Recognizing the helical surface of a Paracoccaceae HPt domain

The target, an HPt domain-containing protein from Paracoccaceae, presents a mixed chemical surface. Methionines, leucines and a tryptophan lie among glutamates and aspartates, so a partner must cover nonpolar side chains while accommodating the negative charges beside them. The starting design is a helical minibinder of 71 residues. All structures and binding effects described here are computed, not measured.

Target sequence: MAAITRLEPSESIAVDCSAVATLFRTHGSLLAEDVLMGHVEQITDRIAALDAAIGTPGCAPIAETARMLSGLATEIGLTSLAHTLTAVAQAETAGNHAAVPALWNRVKRIGDLSLVRLWDMPQLRM

Starting binder: MREKTERERERERERERVYDEIEPILDPANQQRVRRLRRAAGSEEASSMRYLADRLFLAMQARRARRAALA

Modelled complex:
């Protein structure tokens, strides 16, 4: 076994800079900022609520909420988050319940990293 | 618990500089939110989506205030 001298990231985070630029061009800065933050807040609140509910008895299916959040993420350019949320929804819909916990952990990790990435976008910098 | 690296300490100092830049130009309610975030910066909360979202929101509010002052 060779010595490990470097680490590769297990996840790369894609944020669609073009989607963010389009949002700002279409709506102007004030409305685009409100839309973006409204989406970020809704994504954050609902992921936290789902995380608290997953695994409890009587938890409602999460696929519909995951698809809705994927749409919100797409609209503000959080492409990796959107794809992973769609994967959660697809796994649940297909009855692949064994895959959901791992995909859900990826949603949370990618969500954190996506918000860090947004901090660096030129449209949001001071 | 893990020991902080020099790279992590540098990132912490950079975050403090950002808060130093935005706090004075925000309204009083958002200044209180910055102070809350500064107090939490060394905790596990600082990695959470909620903390990161609040920080992003405050940066946008500071950006708006700076634009308004230049108009």
């Amino acid at each position: 076994m060779a010595a490990i001298t470097r680490l590769e990231p297990s996840e790369s985070i894609a944020v669609d800079c073009s989607a963010v630029a389009t949002l700002f061009r279409t709506h102007g800065s004030l409305l685009a900022e409100d839309v973006l933050m409204g989406h970020v807040e809704q994504i954050t609140d609902r992921i936290a609520a789902l995380d608290a509910a997953i695994g409890t008895p009587g938890c409602a299916p999460i696929a519909e909420t995951a698809r809705m959040l994927s749409g919100l993420a797409t609209e503000i350019g959080l492409t990796s988050l959107a794809h992973t949320l769609t994967a959660v929804a697809q796994a649940e819909t297909a009855g692949n319940h064994a895959a959901v916990p791992a995909l859900w952990n990826r949603v949370k990790r990618i969500g954190d990293l996506s918000l860090v990435r947004l901090w660096d976008m030129p449209q949001l910098r001071m | 618990m893990r020991e902080k690296t020099e790279r992590e300490r540098e990132r912490e100092r950079e975050r403090e500089r950002v808060y130093d830049e935005i706090e004075p130009i925000l309204d009083p309610a958002n200044q209180q939110r910055v102070r809350r975030l500064r107090r939490a910066a060394g905790s596990e909360e600082a990695s959470s989506m909620r903390y990161l979202a609040d920080r992003l929101f405050l940066a946008m509010q500071a950006r708006r205030a700076r634009r308004a002052a230049l108009a």

Each round applies mutations to the running best. Mutated positions always belong to the binder.

1. Our calculations indicate that p.Ala59Gly favors complex formation. In the binder's third helix, Ala59 rests against target Trp119, whereas glycine only grazes target Met126. Removing the methyl group may let the helix settle closer, though the contacts alone do not explain the gain. Gly59 is carried forward.

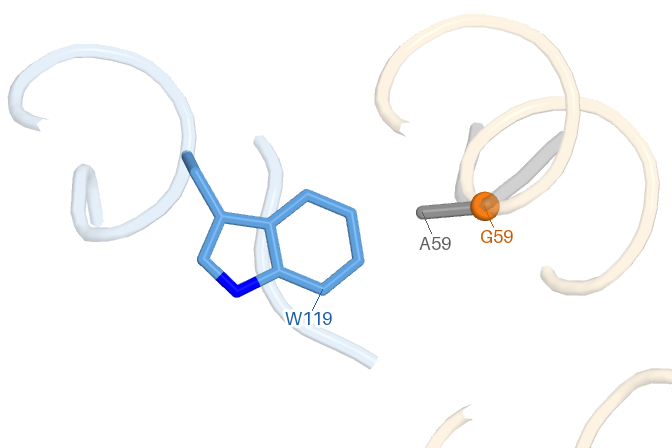
The p.Ala59Gly site beside target Trp119, with the old side chain gray, the new one orange and target residues blue. In every panel, a dashed line is a polar contact in that particular model; some don't hold up in repeat predictions, and the text doesn't count them.

2. For p.Arg55Ser + p.Arg63Ala + p.Arg64Gln, the prediction is an improvement. Ser55 largely withdraws from target Trp119, and Ala63 gives up a salt bridge to target Glu33. Gln64 stays against target Leu30, trading salt bridges with Glu33 and Asp34 for a hydrogen bond to Glu33. On the binder's first helix, Arg7 now pairs with target Asp120, and Arg11 reaches target Val116 and Trp119. These contacts may outweigh the losses, but no single mutation can be credited. All three are kept.

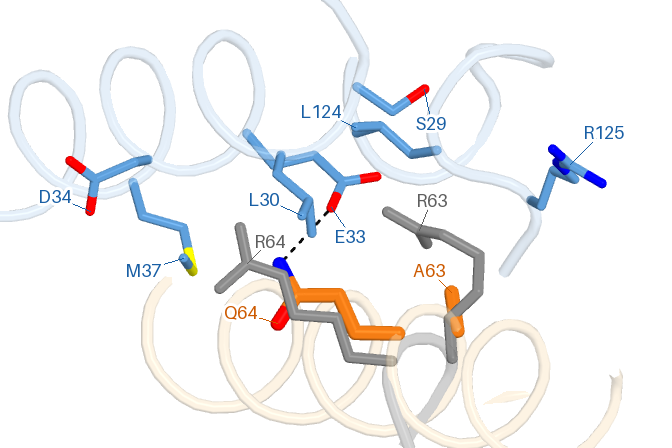
Mutations p.Arg63Ala + p.Arg64Gln with target Leu30, Glu33, Asp34 and Leu124.

3. The predicted binding outcome for p.Met49Pro + p.Leu56Ile + p.Phe57Lys is a large loss against the running best. All three sites are hydrophobic contacts on the third helix: Met49 lies among target Thr44, Ile47, Gly111 and Leu115, Leu56 meets target Leu115, Leu118 and Trp119, and Phe57 covers target Met37. The variant cannot be placed reliably, and the damage cannot be apportioned.

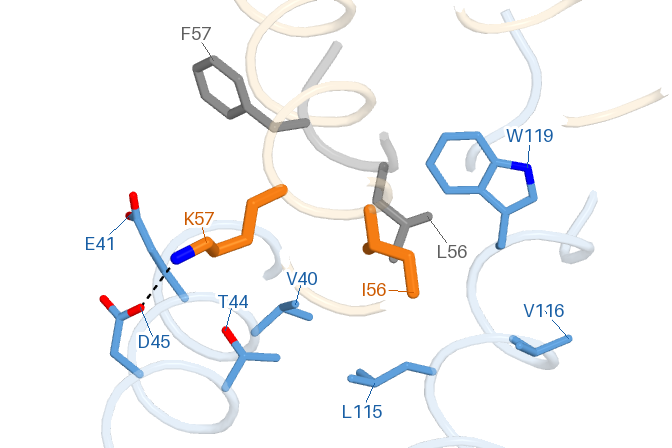
Mutations p.Leu56Ile + p.Phe57Lys with target Glu41, Thr44, Leu115 and Trp119.

4. The modelled interaction of the p.Met49Pro variant loses much of the running best's strength. No dependable binding geometry emerges. Besides its side-chain contacts, Met49 makes a backbone hydrogen bond to target Asp112. Proline has neither an amide hydrogen nor methionine's reach, so it plausibly forfeits both kinds of contact.

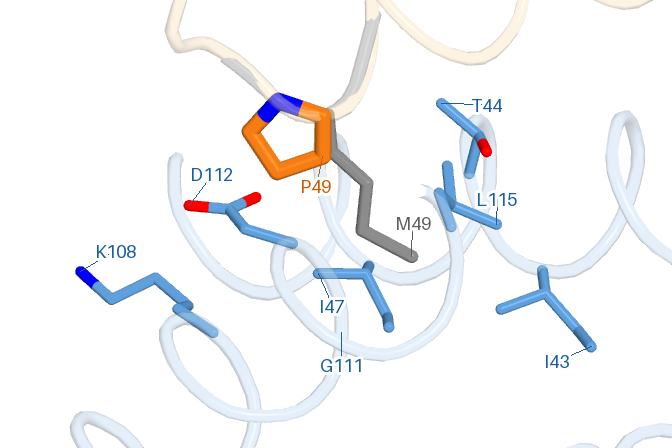
The p.Met49Pro variant laid onto the earlier pose, near target Thr44, Ile47, Asp112 and Leu115.

5. As far as predicted binding goes, p.Met49Ile + p.Arg50His + p.Leu56Ala is strongly detrimental. Binder Arg50 forms salt bridges with target Glu41 and Asp45, which a shorter, mostly neutral histidine would struggle to replace. Isoleucine branches near the backbone, and alanine removes most of Leu56. With the complex left uncertain, any of these could be responsible.

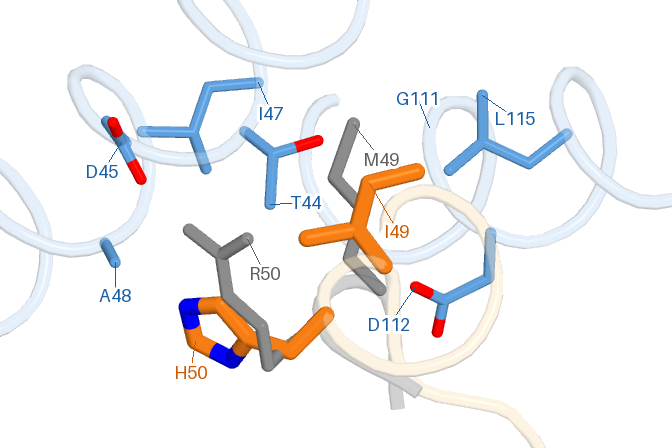
Mutations p.Met49Ile + p.Arg50His laid onto the earlier pose, near target Thr44, Asp45, Ile47 and Asp112.

6. The calculations indicate that p.Glu14Phe + p.Phe57Leu + p.Arg67Met strongly disfavors complex formation. In the running best, binder Glu14 hydrogen-bonds to target Trp119, Phe57 covers target Met37, and Arg67 pairs with target Glu33. Losing polar contacts and an aromatic ring together may outweigh removing the charge of Glu14 from near target Asp120, but the variant's placement is too uncertain to tell.

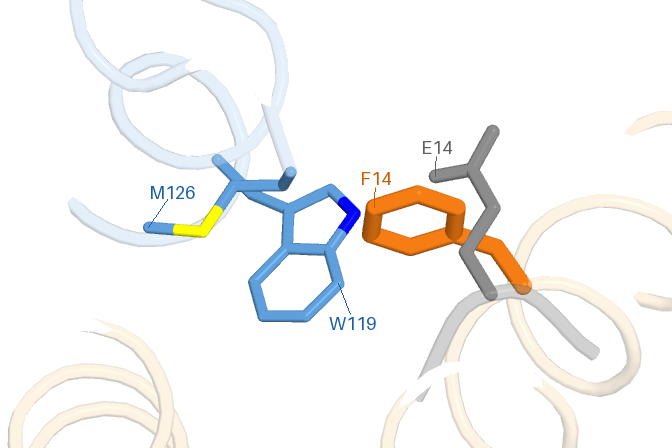
Mutation p.Glu14Phe laid onto the earlier pose, beside target Trp119 and Met126.

7. In summary, p.Arg7His is a major predicted setback. The first-helix arginine bridges to target Asp120, while histidine finds no lasting partner. Binder Arg11 and Glu14 also lose hold of target Trp119, although Ser55 now meets it. The salt bridge may help keep the first helix in place.

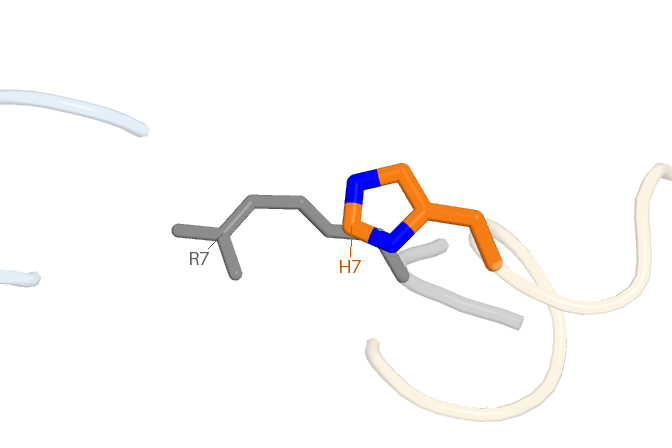
Mutation p.Arg7His, with the old binder laid onto the new pose and no target residue close enough to draw.

8. Relative to the running best, the computed outcome for p.Arg11Ala + p.Ser47Ala + p.Arg50Met is a heavy loss. Binder Arg11 lies against target Val116 and Trp119 and pairs with Asp120, while binder Ser47, in a loop, only brushes target Asp112. No trustworthy arrangement is found. Stripping the charges from Arg11 and Arg50 is a likely cause, though neither change is isolated.

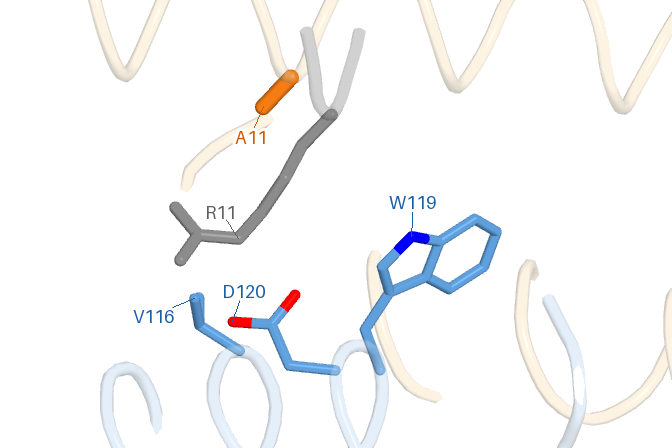
Mutation p.Arg11Ala laid onto the earlier pose, near target Val116, Trp119 and Asp120.

9. The p.Leu56Gly variant is predicted to bind far more weakly than the running best. Leucine fills the space beside target Leu115, Leu118 and Trp119, and without it the binder has no well-defined position. Glycine presumably leaves a hydrophobic cavity and may also loosen the helix.

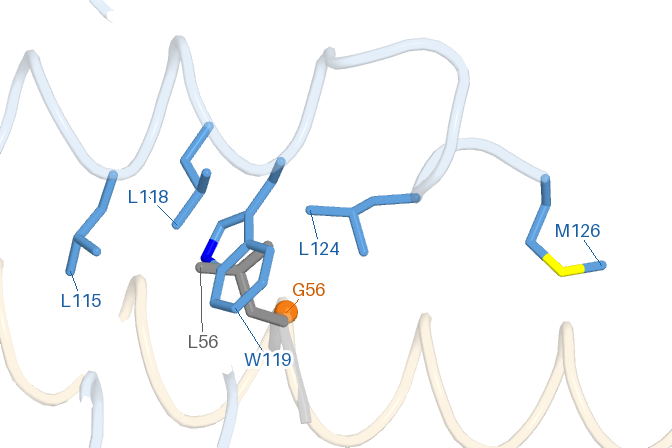
Mutation p.Leu56Gly with target Leu115, Leu118 and Trp119.

10. For modelled binding, p.Gln64His is highly detrimental. Histidine preserves the contact with target Leu30 but loses the hydrogen bond to Glu33. A flexible amide may reach that carboxylate more easily than a rigid ring, although the penalty is large for so small a change in contacts.

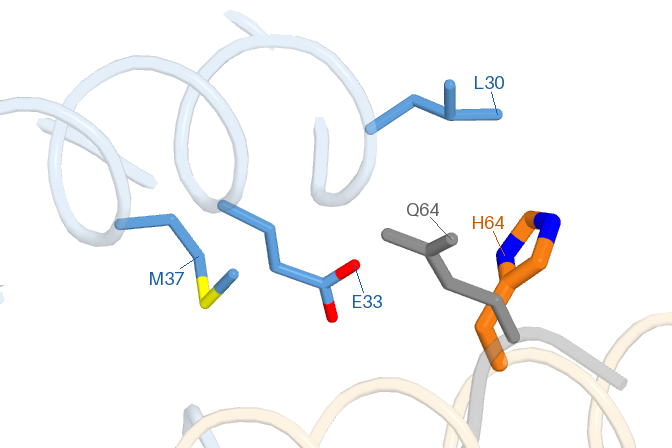
Mutation p.Gln64His with target Leu30, Glu33 and Met37.

11. Our calculations show p.Arg50Trp + p.Gly59Val + p.Arg66Val to be very unfavorable for complex formation. Tryptophan cannot reproduce the salt bridges of binder Arg50, valine adds bulk at position 59, and Val66 lacks the side-chain donor with which Arg66 bonds to the backbone of target Arg125. No credible complex results, leaving their separate effects unknown.

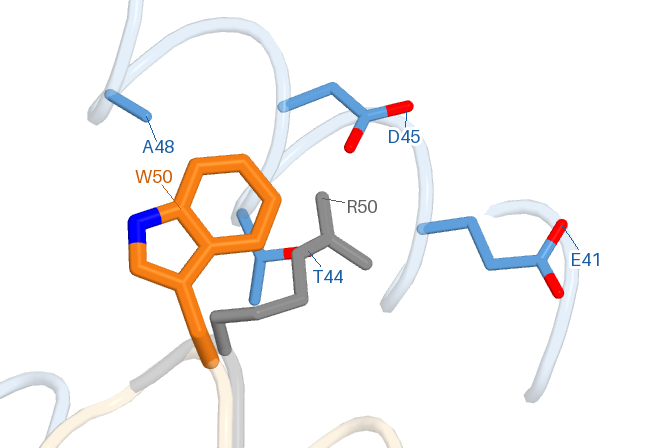
Mutation p.Arg50Trp with target Glu41, Thr44 and Asp45.

12. The computed verdict on p.Met49Phe + p.Arg50Lys + p.Ala63Asn is a severe setback. Lysine conserves the charge facing target Glu41 and Asp45, yet the binder cannot be positioned with any certainty. Phenylalanine may be too rigid for the Met49 pocket, lysine may substitute poorly for arginine, or asparagine may fit badly near target Leu124 and Arg125.

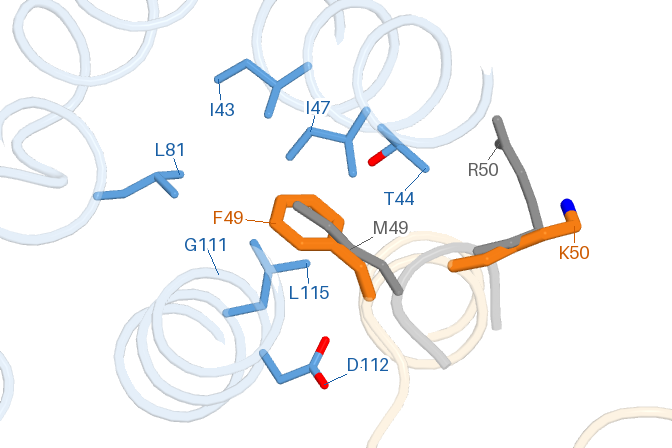
Mutations p.Met49Phe + p.Arg50Lys with target Thr44, Ile47, Asp112 and Leu115.

13. Measured against the running best in the model, p.Phe57His is a large loss. Histidine still touches target Met37 and adds a hydrogen bond to Glu41. Farther away, however, binder Arg7 and Arg11 release target Asp120, and Arg11 leaves Trp119. A more polar ring may seat the binder differently, at a cost the new bond does not repay.

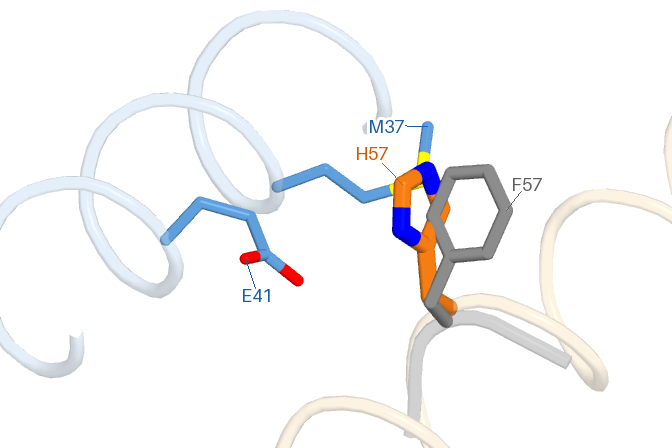
Mutation p.Phe57His with target Met37 and Glu41.

14. The predicted interaction of the p.Ala63Arg variant gains strength over the running best. Where alanine only skims target Leu124 and Arg125, the restored arginine lies against Leu124 and forms a salt bridge with Glu33. Binder Val18 and Ala62 gain contact with target Met126, while Arg66 loses its bond to the Arg125 backbone. This suggests that round 2 succeeded despite the alanine. Arg63 is carried forward.

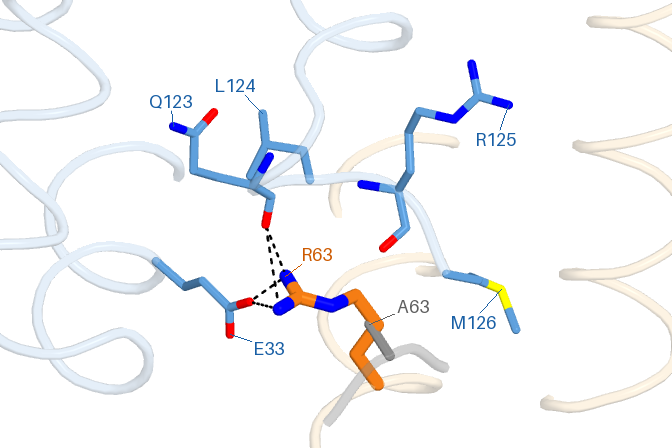
Mutation p.Ala63Arg with target Glu33, Leu124, Arg125 and Met126.

15. Where predicted binding is concerned, p.Met49Pro is again very harmful in the new running best. The contacts of Met49, including its backbone bond to target Asp112, give way to an unresolved complex. Restoring binder Arg63 at the helix's other end apparently cannot compensate.

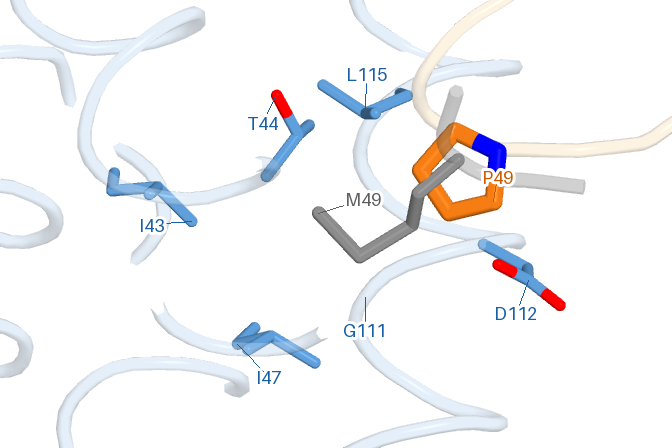
Mutation p.Met49Pro with target Thr44, Ile47, Asp112 and Leu115.

16. The calculations indicate that p.Arg7His disfavors complex formation here too, though less severely than in round 7. The salt bridge to target Asp120 disappears, as does a potentially repulsive approach to target Arg125. Binder Ser55 replaces Glu14 in hydrogen bonding to target Trp119, and binder Ile22 meets target Met126, which may soften the loss.

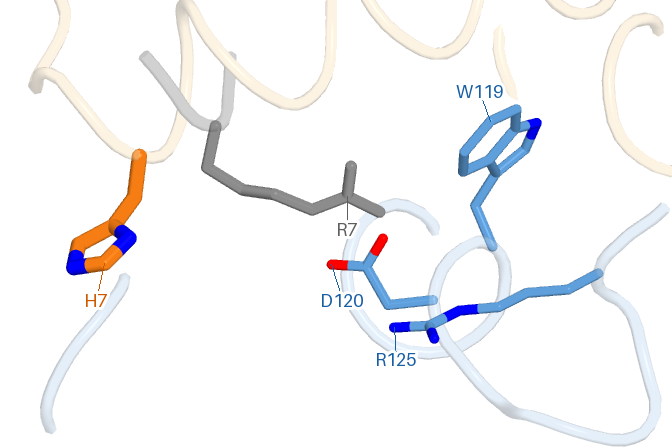
Mutation p.Arg7His with target Trp119, Asp120 and Arg125.

17. In sum, p.Phe57Lys is a large predicted setback. Lysine still lies against target Met37, and binder Ile22 gains target Met126, but binder Arg7 loses target Asp120 and Arg11 loses Trp119. As with histidine, a polar replacement seems to disturb the distant first helix, even though the local contact survives.

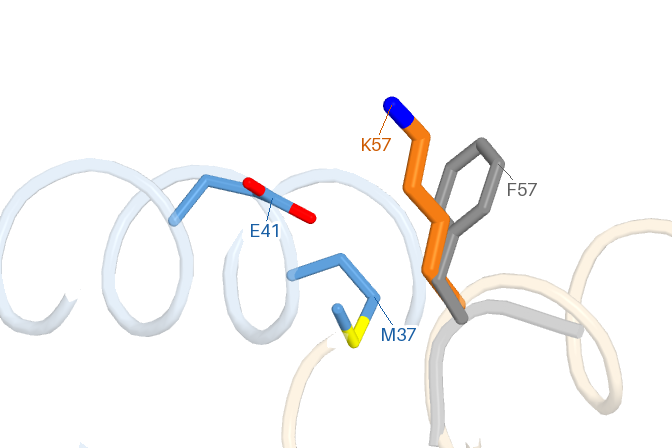
Mutation p.Phe57Lys with target Met37 and Glu41.

18. The modelled outcome for p.Arg7His + p.Met49Pro + p.Gly59Ala, compared with the running best, is a steep loss. No reliable complex forms in the prediction. Binder Gly59 has no persistent target contact to lose, whereas the other mutations remove partners of target Asp120 and Asp112. Proline alone is this damaging, so the alanine's effect cannot be judged.

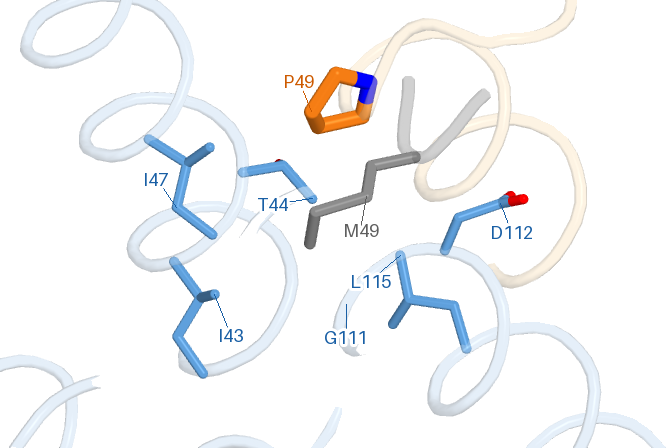
Mutation p.Met49Pro with target Ile47, Gly111, Asp112 and Leu115.

The best design overall comes from round 14 and differs from the start by p.Arg55Ser + p.Ala59Gly + p.Arg64Gln. It is predicted to bind far better than the starting design, with a confidently modelled interface.

Final binder: MREKTERERERERERERVYDEIEPILDPANQQRVRRLRRAAGSEEASSMRYLADSLFLGMQARQARRAALA

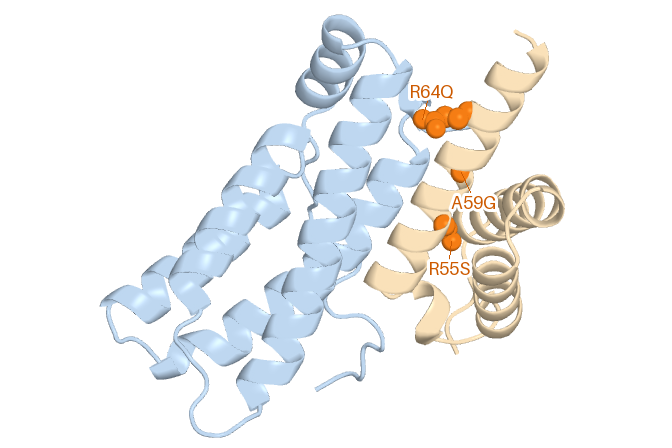
The final complex, with the target pale blue, the binder pale orange and the side chains that differ from the start as orange spheres.

For this target, the predictions favor a hydrophobic center on the binder's third helix. It consists of Met49 beside target Thr44, Ile47 and Leu115, with a backbone bond to Asp112; Leu56 against target Leu115, Leu118 and Trp119; and Phe57 over target Met37. Glycine is preferred to alanine at position 59.

Around that center, they favor long polar side chains facing the target's acids: binder Arg7 toward Asp120, and Arg63 and Gln64 toward Glu33. Binder Arg11, Arg50 and Arg67 also form salt bridges, but their value, like that of Ser55, is tested only in combination. The predictions argue against proline at 49, glycine at 56, histidine or lysine at 57, and histidine at 7 or 64.